Biochemist: The target is a flavin reductase from Eubacteriales, or possibly one domain of it, and the binder is a nanobody, numbered sequentially along its chain.

Target sequence: MNRFSPLPATAWNPVFDRIGKDWMLISASDGARENVMTASWGGIGVVWNRPVAVCLIRPERFTFPLAEAASRLALSFLPSSRRDALTFCGRESGRDHPDKFAAAGLTVLHDGGVPYPAEAETVLLCRKLYASDLCAERFLDPEIPRTCYRTGGLHRVYVCEIEKVLKKG

Starting nanobody: QVQLVETGGGLVQPGGSLKLSCAASGSISRFDVVGWYRQAPGKQRELVATMNGAGSTYSEDSVKGRFTISRDNAKNTVYLQMNSLKPEDTAVYYCNAFRFDVRGENYWGQGTQVTVSS

What is the site like?

Structural biologist: It spans the target's W23, T38 and S40, a loop bearing R58, E60 and R61, and a helical stretch including T87, G90 and R91. All three binder CDRs and some framework residues meet it. Every structure and binding outcome here is computed, not measured.

Biochemist: The first design is A54D+F100L. In CDR2, A54 rests against target K21. In CDR3, F100 contacts target W23, T38 and G90, with backbone hydrogen bonds to R58 and R61. Is affinity predicted to rise or fall?

Structural biologist: It is predicted to rise, and both substitutions are kept. L100 retains the nonpolar contacts and adds target S40, though the backbone bonds go. D54 only grazes target K21, and binder N52 shifts its hydrogen bond from K21 to target R83. Leucine may fit better, but this pair cannot apportion credit.

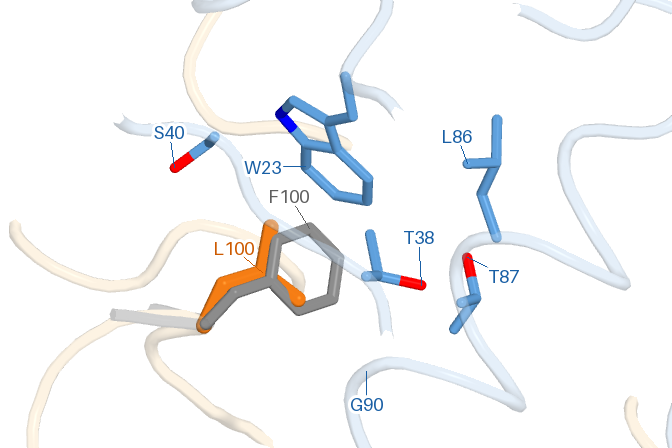
F100L is shown near target W23, T38, S40 and G90, with the old side chain gray, the new one orange and target residues blue. Each close-up shows one of several predicted models, with close polar atoms joined by dashes; the text goes by what most predictions agree on, which may be fewer bonds.

Biochemist: L100 now lies against target W23, T38, S40 and G90. True or false: relative to the best design so far, L100E is predicted to favor binding.

Structural biologist: False; it is predicted to disfavor binding strongly, and no reliable pose emerges. Burying a carboxylate beside the target's tryptophan probably costs too much hydration.

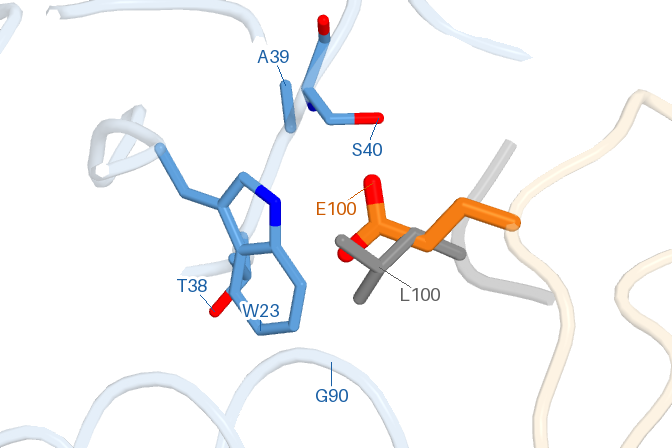
L100E is overlaid on the earlier pose, near target W23, T38, S40 and G90.

Biochemist: N96, at the base of CDR3, just brushes target R91. Does N96R strengthen or weaken the modelled complex?

Structural biologist: It weakens it greatly, leaving the binder's placement uncertain. A long, positive side chain would plausibly crowd and repel target R91.

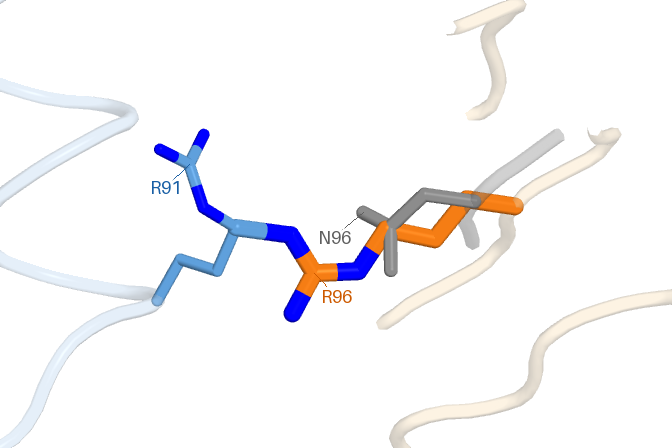
N96R is shown with target R91.

Biochemist: In CDR3, F98 leans on target T87 and R91, while G104 has no lasting contact. Does F98S+G104N enhance predicted binding?

Structural biologist: No, it reduces predicted binding sharply, with no dependable pose. Serine cannot cover the surface the ring did, though replacing a flexible glycine may also contribute.

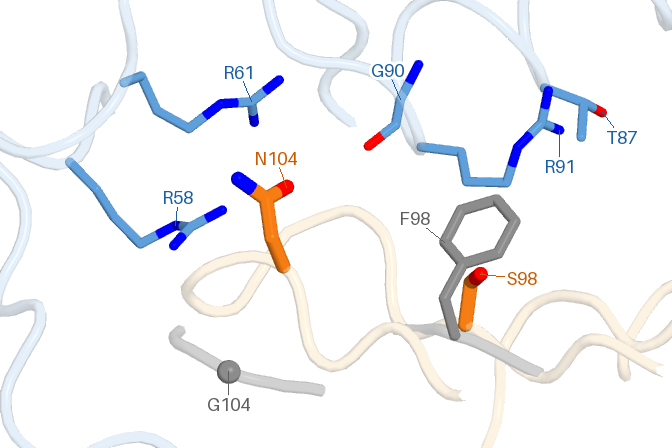
F98S+G104N is overlaid on the earlier pose, near target R58, R61, T87, G90 and R91.

Biochemist: V33 in CDR1 touches target W23, as does L100. Rate V33I+L100Q for predicted binding: helps, hurts or neutral?

Structural biologist: It hurts badly, and the model finds no convincing pose. Glutamine, like glutamate, probably brings too much polarity to position 100, but the extra bulk at 33 could matter too.

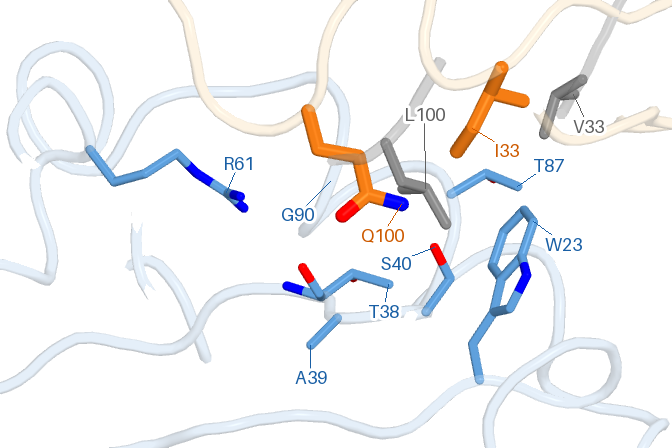
V33I+L100Q is shown near target W23, T38, S40 and G90.

Biochemist: D54 grazes target K21. In CDR3, R103 contacts target R58, E60 and G153 and hydrogen-bonds to the T151 backbone. Does D54L+R103E gain or lose predicted affinity?

Structural biologist: It loses a great deal, and no pose can be trusted. One substitution removes a negative charge near a lysine and the other reverses a charge, so either might be responsible.

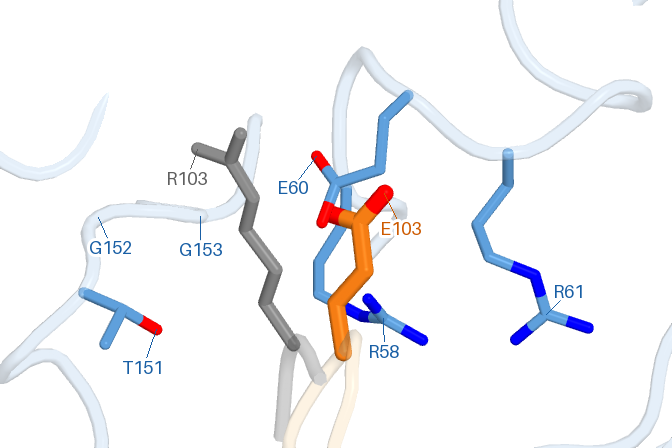
R103E is overlaid on the earlier pose, near target R58, E60, R61 and T151.

Biochemist: L100F restores the original residue against target W23, T38, S40 and G90. True or false: it is predicted to favor binding.

Structural biologist: False; predicted binding falls. The ring touches the same four residues, and a backbone hydrogen bond to target R58 returns, so the contacts do not explain the loss. Leucine itself is preferred here, perhaps for its shape.

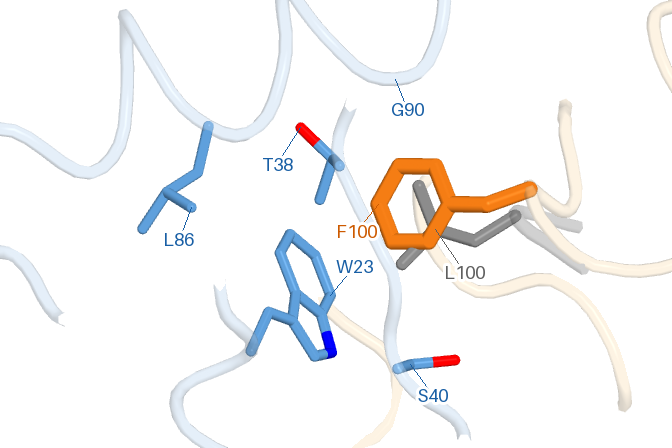
L100F is shown near target W23, T38, S40 and G90.

Biochemist: F98 lies on target T87 and R91, and V102 in CDR3 on target W41 and C148. Does F98L+V102A strengthen or weaken the modelled complex?

Structural biologist: It weakens it. L98 touches target G90 and R91 but leaves T87, while A102 merely skims target R58. Both side chains shrink, so lost packing at either position is a plausible cause.

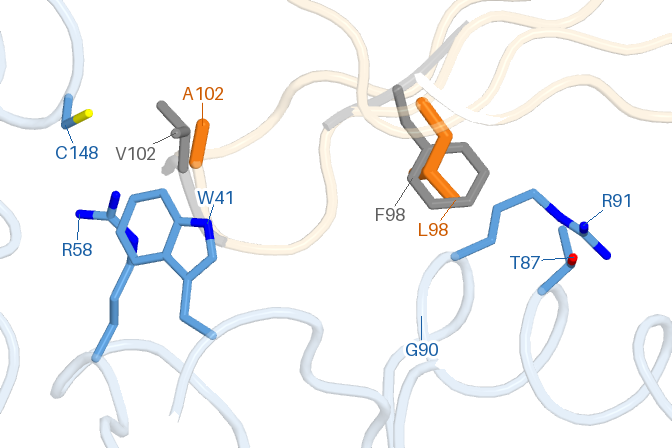
F98L+V102A is shown near target W41, T87, G90, R91 and C148.

Biochemist: T50 in CDR2 hardly reaches target T87, and R103 still sits by target R58, E60, T151 and G153. Does T50V+R103E enhance predicted binding?

Structural biologist: Yes, and this becomes the best design so far. V50 remains marginal to the interface. E103 contacts target E60 and hydrogen-bonds to S93, while binder F98 adds target G90. An acid may suit the nearby arginines, though neither substitution is isolated. R103E is evidently tolerable, which casts suspicion on D54L in the earlier pairing.

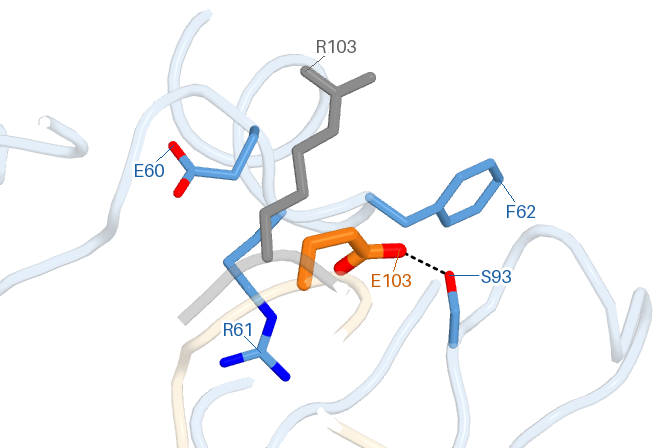
R103E is shown near target E60, R61, F62 and S93, with the old binder overlaid on the new pose.

Biochemist: N52 in CDR2 rests on target W23. How would you rate N52D for predicted binding?

Structural biologist: It helps, and is carried forward. D52 keeps the W23 contact and forms a salt bridge with target R83. Aspartate is nearly the same shape as asparagine, so the added charge is the likely benefit.

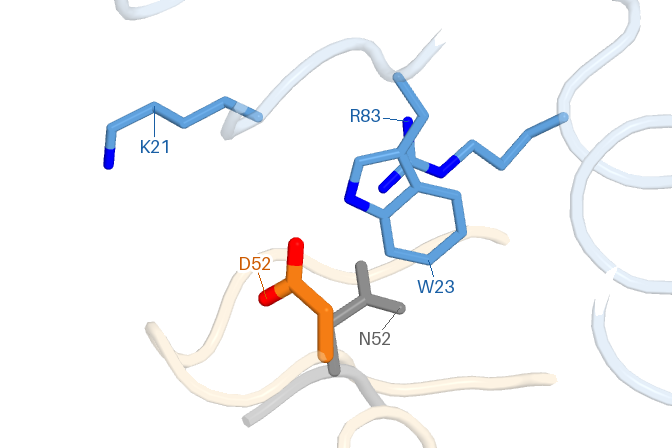
N52D is shown near target K21, W23 and R83.

Biochemist: G104 makes no persistent contact with the target. Does G104D gain or lose predicted affinity?

Structural biologist: Neither; predicted affinity is about the same, so glycine stays. D104 only brushes target R95, probably too loosely to matter.

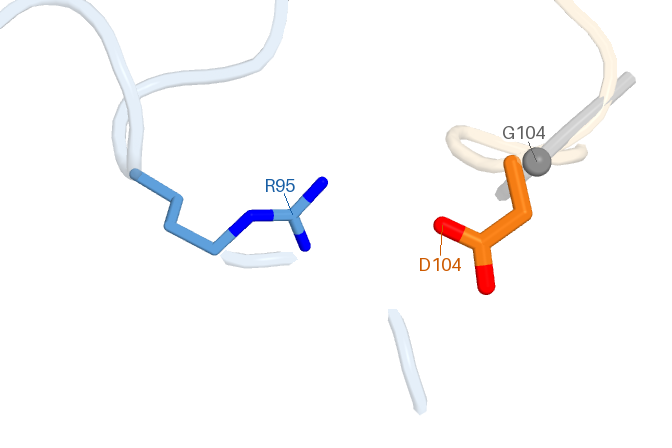
G104D is shown with target R95.

Biochemist: D101 in CDR3 now forms salt bridges with target R58 and R61 and a hydrogen bond with H155. True or false: D101L is predicted to favor binding.

Structural biologist: False; predicted binding drops steeply. L101 touches target R61 and keeps a backbone hydrogen bond to R58, but loses both salt bridges and the H155 bond. That probably leaves a polar cluster without its partner.

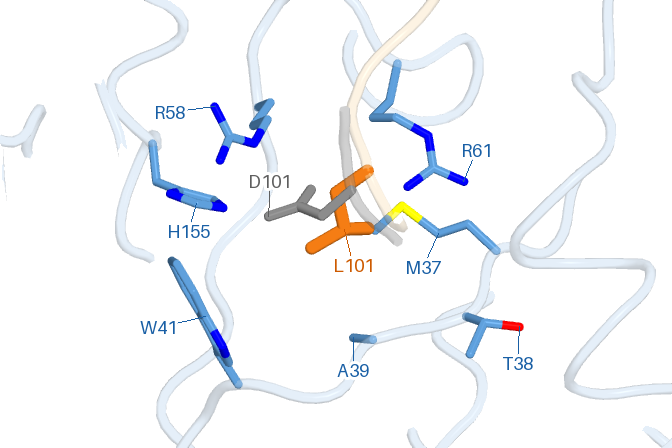
D101L is shown near target W41, R58, R61 and H155.

Biochemist: D52 touches target W23 and pairs with R83, while F98 covers target T87, G90 and R91. Does D52E+F98H strengthen or weaken the modelled complex?

Structural biologist: It weakens it considerably. E52 preserves both interactions, whereas H98 retains only target R91. The smaller, more polar ring is the likelier culprit, although the longer acid may also carry a cost.

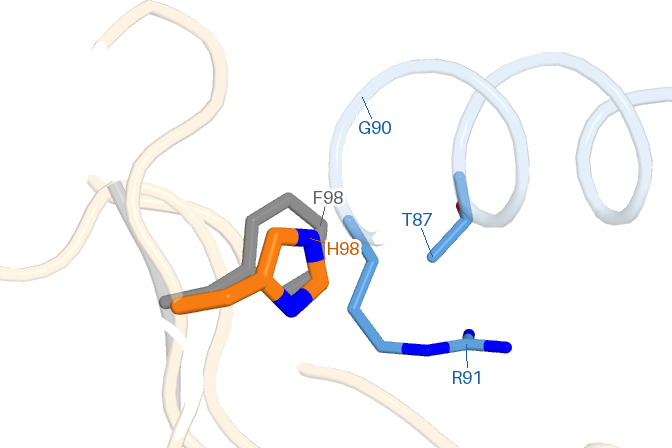
F98H is shown near target T87, G90 and R91.

Biochemist: D54 is still at the fringe of target K21, and L100 against target W23, T38 and G90. Does D54L+L100F enhance predicted binding?

Structural biologist: No, it reduces predicted binding greatly. L54 skims target G20 and K21, F100 adds target S40, and binder D101 loses its salt bridge to target R58. L100F alone cost less in an earlier background, hinting that D54L adds harm, though its sparse contacts do not show why.

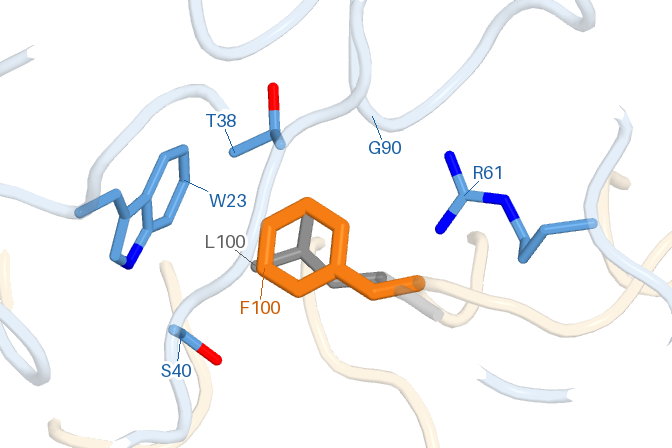
L100F is shown near target W23, T38, S40, R61 and G90.

Biochemist: Neither G104 nor its CDR3 neighbor E105 stays in touch with the target. Is G104D+E105D predicted to help, hurt or be neutral?

Structural biologist: It is essentially neutral in the prediction and is not adopted. D104 forms a salt bridge with target R95, while D105 remains unengaged. An ion pair at the edge may only just repay the water it displaces.

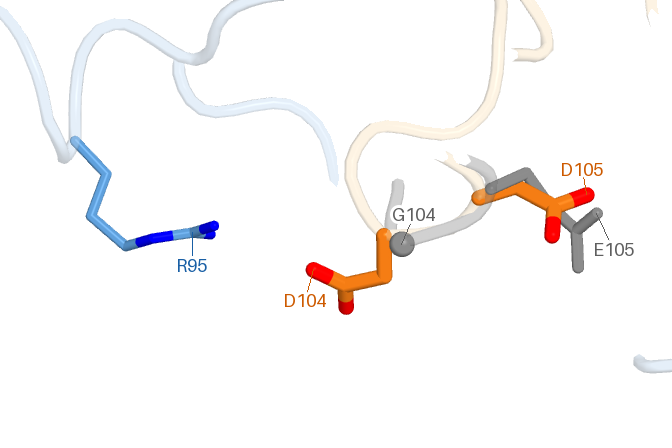
G104D+E105D is shown with target R95.

Biochemist: Take D101H, at the aspartate that binds target R58, R61 and H155. Does predicted affinity rise or fall?

Structural biologist: It falls, though less than with leucine. H101 lies against target A39, S40 and W41 and hydrogen-bonds to S40. Those contacts may partly offset the lost salt bridges.

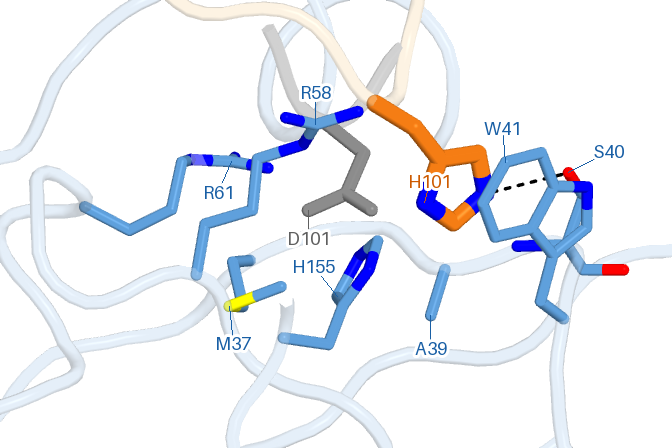
D101H is shown near target A39, S40, W41, R58, R61 and H155.

Biochemist: F98 spans target T87, G90 and R91. True or false: F98V is predicted to favor binding.

Structural biologist: False; it is predicted to disfavor binding strongly. V98 reaches only target R91, and binder L47 also loses target T87. This lone substitution suggests that being hydrophobic is not enough; the position seems to need the ring's breadth.

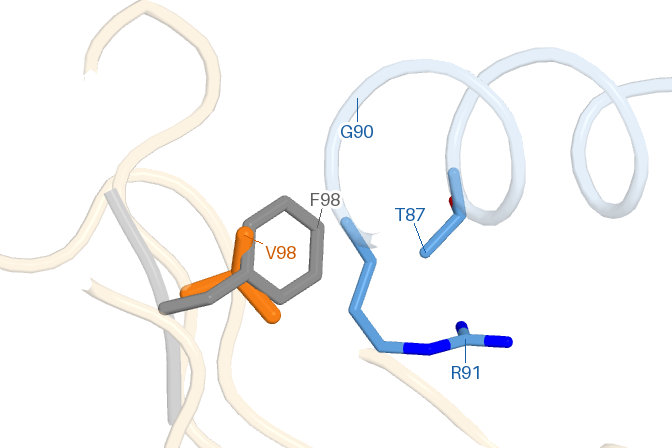
F98V is shown near target T87, G90 and R91.

Biochemist: Which design is best overall?

Structural biologist: The one carrying T50V+N52D+A54D+F100L+R103E. Its modelled interface is confident, and its predicted binding is far better than the starting nanobody's.

Final nanobody: QVQLVETGGGLVQPGGSLKLSCAASGSISRFDVVGWYRQAPGKQRELVAVMDGDGSTYSEDSVKGRFTISRDNAKNTVYLQMNSLKPEDTAVYYCNAFRLDVEGENYWGQGTQVTVSS

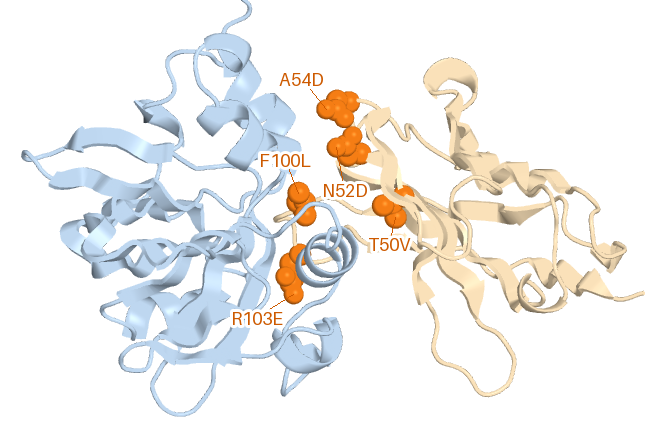
The whole final complex is shown with the target pale blue, the binder pale orange and the side chains that differ from the start as orange spheres.

Biochemist: So what does this target want from a binder?

Structural biologist: The predictions favor a hydrophobic center flanked by acids. Binder position 98 wants phenylalanine across target T87, G90 and R91, and position 100 wants leucine against target W23, T38 and G90. Aspartate suits binder 101, between target R58 and R61, and binder 52, beside target R83.

In the final model, binder E103 also pairs with target R61 and R95, although it, V50 and D54 were never tested alone. Binder Y37, N106 and W108 gather around target R91, and L47 and Y58 meet target D84; none of these five was varied.

The predictions argue against smaller residues at binder 98, polar residues or phenylalanine at 100, losing the acid at 101, arginine at 96 and, less certainly, leucine at 54. An extra acid at 104 brings no predicted gain, even when it forms a salt bridge.